# Designing an antibody Fv against a DUF4911 protein

A phenylalanine sits on a helix of our target, a DUF4911 domain-containing protein from Halanaerobiaceae. The site around it mixes hydrophobic side chains with charged ones and extends to a loop carrying a tyrosine and a glutamate.

Target sequence: MPDTREVMIKVPRKEIVFIDMLFKAYEGLAMVTVDKKEEGLIILDVTEGTKDDVLGILKNLQEKIPLQIIK

Starting Fv, heavy and light variable domains: VH: EVQLVESGGGVVQPGGSLRLSCAVSGFTISNYAMHWVRQAPGKGLDWVSLIRGKGGNTYYADSVKGRFTISRDSSKNSLYLQMNSLRTEDTALYYCAKSTMYYGGGKLKVKAIWGQGTMVTVSS VL: DIQMTQSPSSLSASVGDRVTITCRASQSIYYGLNWYQQKPGKAPKLLIYVADDLQSGVPSRFSGSGSGTDFTLTISSLQPEDFATYYCQQFFSDTYTFGPGTKVDIK

All structures and binding outcomes described here came from computational prediction, and none was measured. Numbering runs sequentially along each chain and follows no antibody scheme. Binder residues are marked heavy or light, and all others belong to the target.

## CDR-L1 and the helix bearing F18

Given light Y31V, the mutant was expected to fall far short of the starting design in binding the target. Light Y31 had rested against target F18, K64 and I65 and hydrogen-bonded to the K64 backbone. With valine, the complex could not be modelled with confidence. This short, β-branched side chain probably could not reach across the same surface.

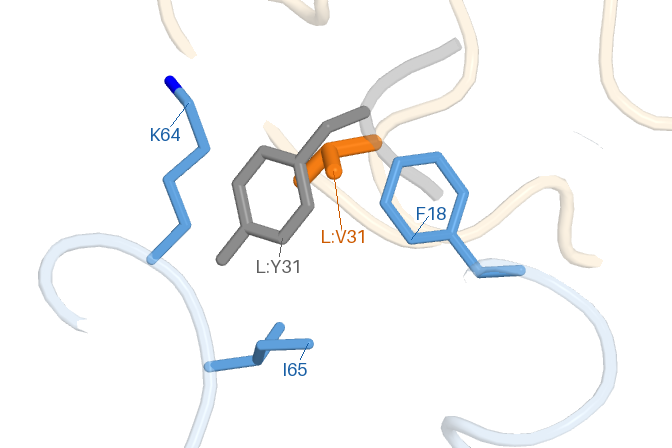
Light Y31V beside target F18, K64 and I65, with the old side chain gray, the new one orange and target residues blue. Throughout, dashed lines are the polar contacts of just the one model drawn; a bond that most other predictions lack is treated as absent in the text.

With light G32L, predicted affinity improved. Glycine had only grazed target F18, whereas leucine packed against F18, M21 and L22. Light V50 also gained a backbone hydrogen bond to target K64. Some contacts disappeared: heavy V110 with target Y26, light F91 with target L22, and the hydrogen bond from light Y30 to target K14. Filling a hydrophobic space apparently outweighed these losses, and the mutant became the current lead.

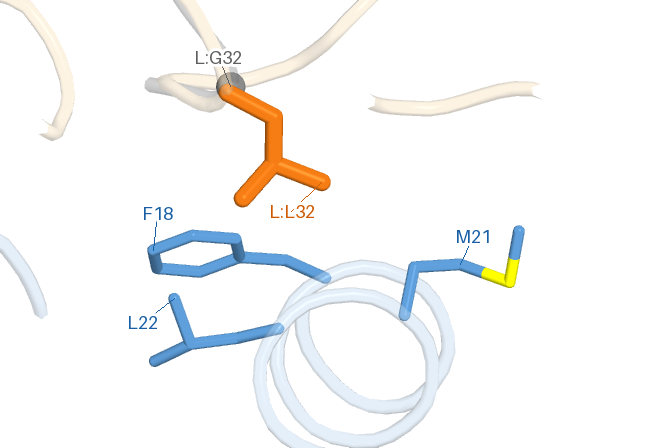
Light G32L with target F18, M21 and L22.

## CDR-H2 at the E27 loop, CDR-L1 and CDR-L3 on the helices

Of the current lead and its heavy K54I mutant, neither was predicted to be clearly the better binder. In the lead, this CDR-H2 lysine only brushed target E27 and M31. Isoleucine made a backbone hydrogen bond to E27, an interaction that requires no particular side chain. The mutation was not kept.

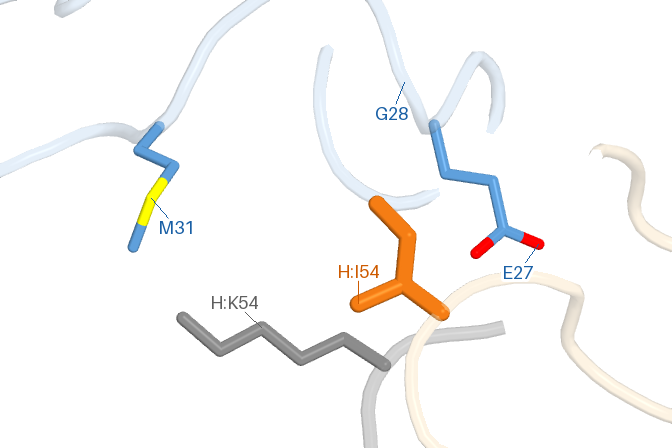
Heavy K54I near target E27, G28 and M31.

Given light Y31N, the mutant was expected to bind far more weakly than the current lead. The tyrosine had covered target F18 and K64 and bonded to the K64 backbone, while asparagine yielded no reliable placement of the Fv. Asparagine can form hydrogen bonds but offers little nonpolar surface, which suggested that packing mattered here.

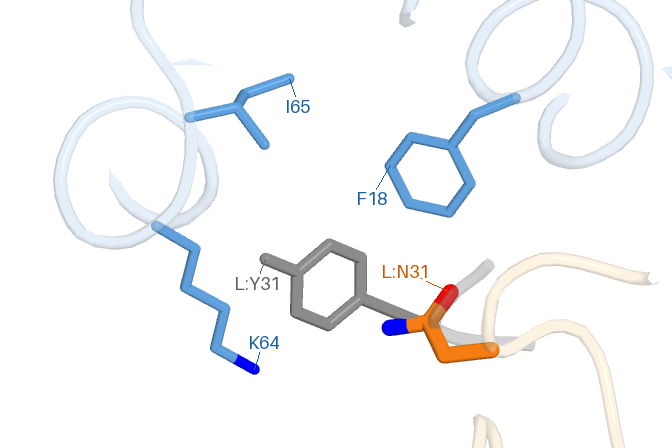
Light Y31N with target F18, K64 and I65.

Next came light F92E, in CDR-L3, and predicted affinity worsened. The phenylalanine had lain against target V17 and M21, which glutamate scarcely reached. A carboxylate is costly to remove from water, and these nonpolar neighbours presumably offered nothing in return.

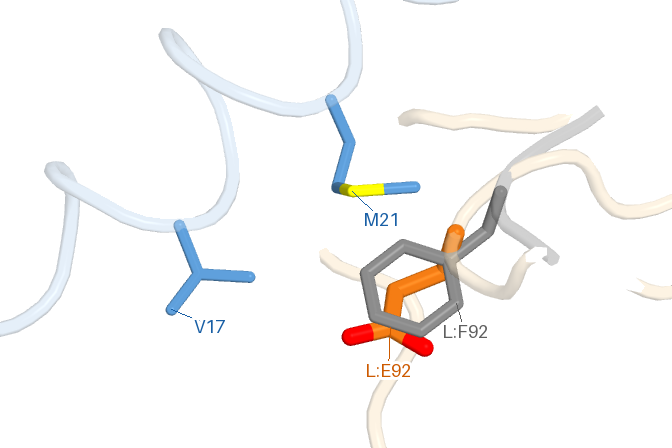
Light F92E opposite target V17 and M21.

Between the current lead and light Y31L, predicted binding was about even, so tyrosine stayed. Leucine still packed against target F18 and K64, although the hydrogen bonds to K64 from this position and from light V50 were gone. Taken with valine and asparagine, this suggested that the position needed hydrophobic reach more than a ring or a hydroxyl.

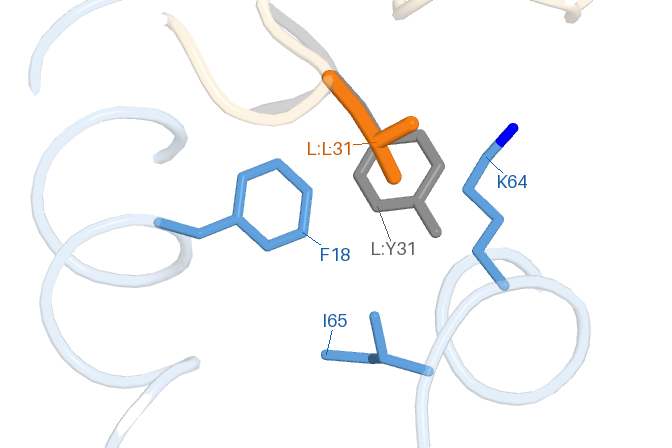
Light Y31L alongside target F18, K64 and I65.

Given heavy G53N, the mutant was expected to roughly equal the current lead in binding, and it was not adopted. Asparagine preserved the backbone hydrogen bond to target E27 and added packing against it, but heavy A33 lost its own backbone bond to that glutamate. The gain and loss may have cancelled.

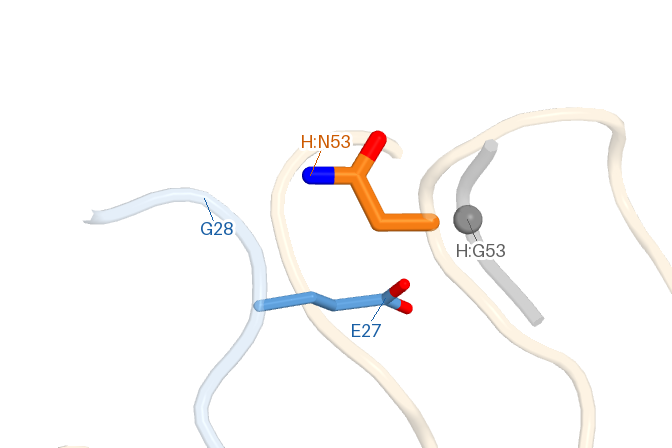
Heavy G53N beside target E27 and G28.

## The light chain loops between K64 and F18

With light D52L, in CDR-L2, computed affinity rose. Aspartate had formed a salt bridge with target K64. Leucine packed against that lysine instead, and light V50 lost its backbone bond to it. A lysine has a long hydrocarbon stem beneath its charge, and covering it may have been worth more than the salt bridge, especially with light D53 nearby to pair with the charge. The current lead now carried light G32L+D52L.

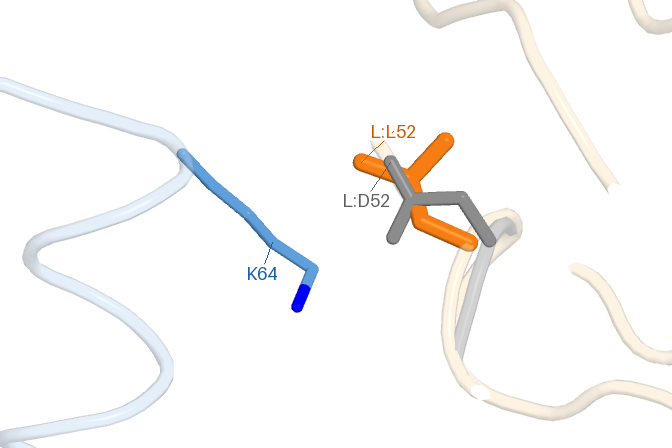
Light D52L with target K64.

Of the current lead and light L32K, the better predicted binder was the lead, by a wide margin. Leucine had nestled among target F18, M21 and L22, whereas lysine gave no dependable model of the complex. The likely obstacle was burying a long, charged side chain with no partner for its charge.

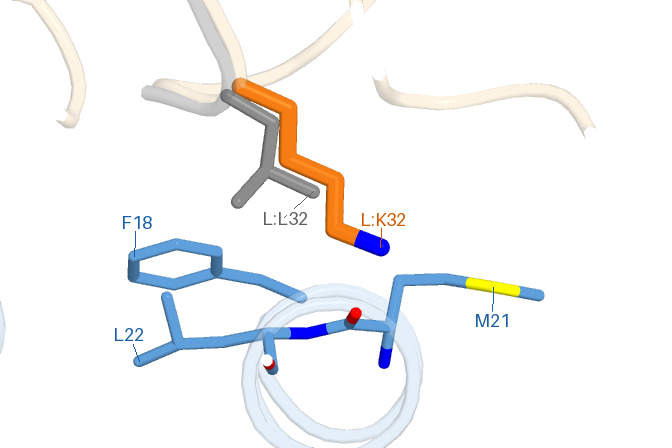
Light L32K laid onto the earlier design's pose, with target F18, M21 and L22.

Given light Y30W, binding was expected to stay about level with the current lead. Tryptophan retained the tyrosine's packing against target V17 and F18 and added hydrogen bonds to E15 and the K14 backbone. Such bonds replace ones made to water, which may be why they brought no clear benefit. Tyrosine was retained.

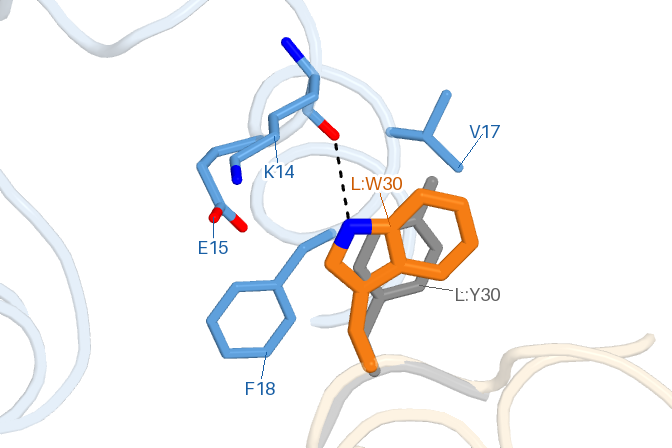
Light Y30W among target K14, E15, V17 and F18.

## CDR-H3 at Y26 and CDR-L1 along the helix

For heavy T100S, predicted affinity was essentially maintained, and the lead did not change. Threonine and serine both made only glancing contact with target Y26, so the missing methyl group had probably contributed little.

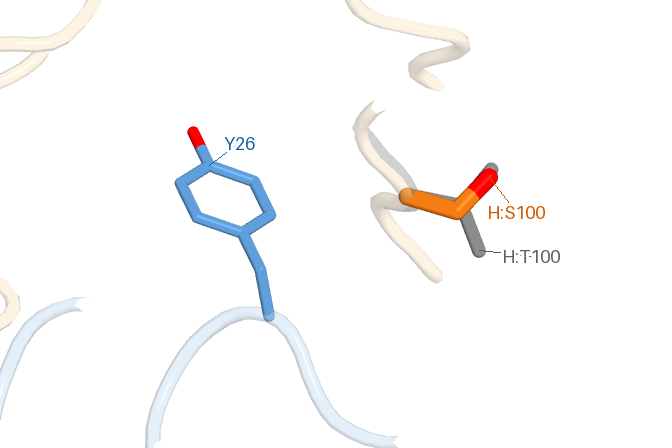
Heavy T100S near target Y26.

Comparing light Y30R with the current lead, the binding prediction favored the lead. Arginine formed a salt bridge with target E15 and still lay against F18, but gave up the tyrosine's packing against V17. Light F92 also lost its packing against target M21, and heavy R52 its salt bridge with target E27. Since tryptophan had been tolerated, a broad aromatic face seemed more useful here than a charge pair.

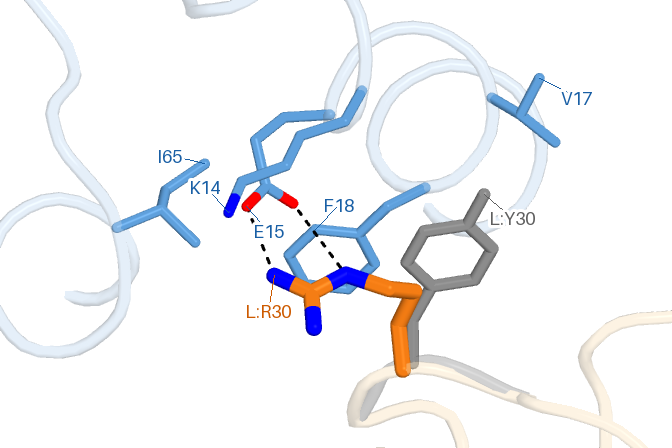
Light Y30R with target K14, E15, V17, F18 and I65.

Given light L32D, the mutant was expected to bind less well than the current lead. Aspartate kept contact with target F18 but lost M21 and L22. Light Y30 regained its bond to the target K14 backbone, and light F91 its packing against target L22, both seen earlier with glycine. Charges of either sign had now fared worse than leucine, pointing to a preference for nonpolar bulk.

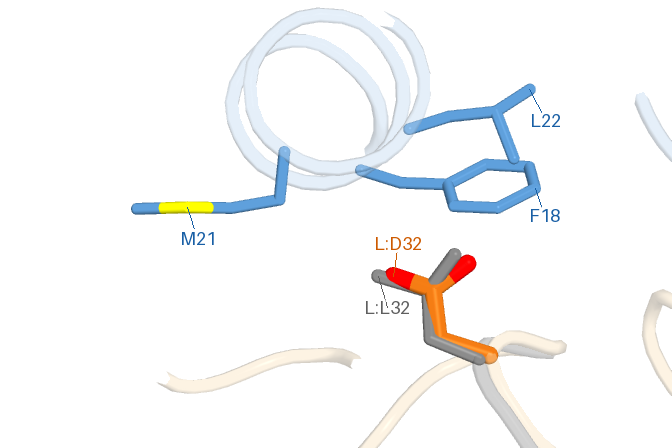
Light L32D facing target F18, M21 and L22.

## The light chain framework near Y26

With light Y49F, modelled affinity improved, and the mutation joined the current lead. This framework tyrosine had only skimmed target Y26, and phenylalanine made no persistent contact with the target. The contacts did not explain why removing the hydroxyl helped.

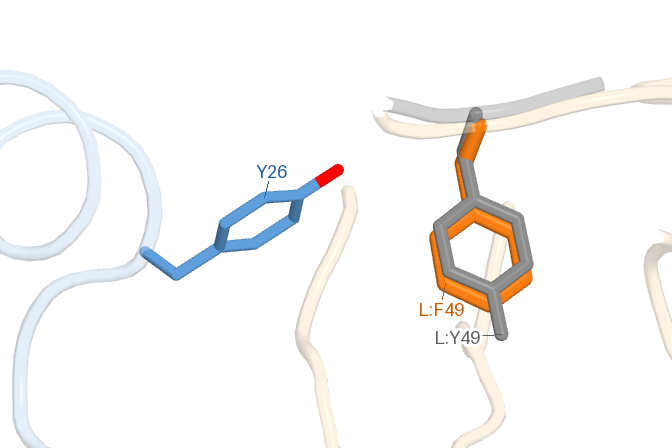
Light Y49F near target Y26.

Of the current lead and light F49L, the lead was predicted to bind better. Leucine lightly touched target Y26, where phenylalanine had made no lasting contact. Heavy K54, heavy S99 and heavy M101 gained packing against target M31, Y26 and L22, respectively, so the contacts again failed to account for the result. The ring may have supported the neighbouring loops.

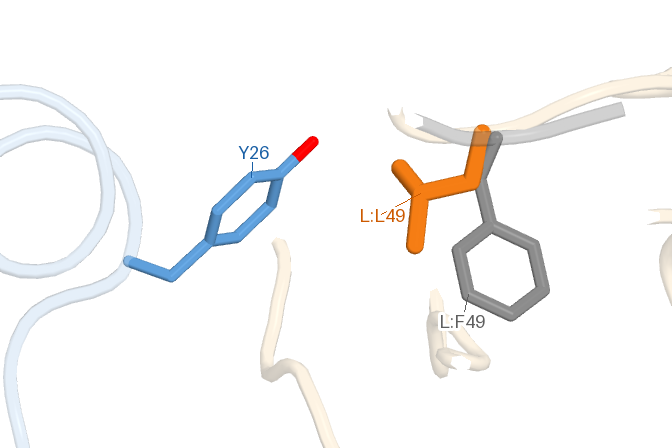
Light F49L with target Y26.

## The whole interface

The best design overall carried light G32L+Y49F+D52L. It was predicted to bind far better than the starting Fv, and its interface was modelled with confidence.

Final sequence: VH: EVQLVESGGGVVQPGGSLRLSCAVSGFTISNYAMHWVRQAPGKGLDWVSLIRGKGGNTYYADSVKGRFTISRDSSKNSLYLQMNSLRTEDTALYYCAKSTMYYGGGKLKVKAIWGQGTMVTVSS VL: DIQMTQSPSSLSASVGDRVTITCRASQSIYYLLNWYQQKPGKAPKLLIFVALDLQSGVPSRFSGSGSGTDFTLTISSLQPEDFATYYCQQFFSDTYTFGPGTKVDIK

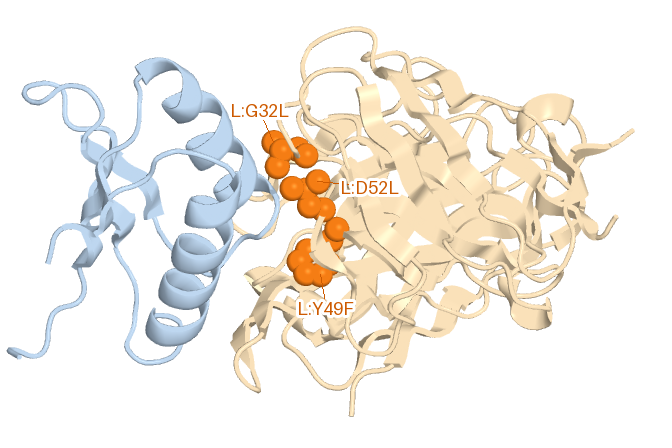
The final complex, with the target pale blue, the binder pale orange and the side chains changed by light G32L+Y49F+D52L as orange spheres.

The predictions favored hydrophobic coverage of target V17, F18, M21 and L22. That meant leucine at light 32, tyrosine or leucine at light 31, an aromatic residue at light 30 and phenylalanine at light 92. At target K64, they favored leucine at light 52 beside the salt bridge from light D53. In the framework, phenylalanine was preferred at light 49.

The heavy chain completed the modelled interface, with CDR-H2 meeting target K24 and E27 and CDR-H3 spanning target Y26 and the helix from D53 to N60. The mutations tried at heavy 53, 54 and 100 made little difference, and the other heavy chain contacts went untested.

The predictions disfavored short side chains such as valine or asparagine at light 31, leucine at light 49, and the charged residues tried at light 30, 32 and 92, even when a new salt bridge formed.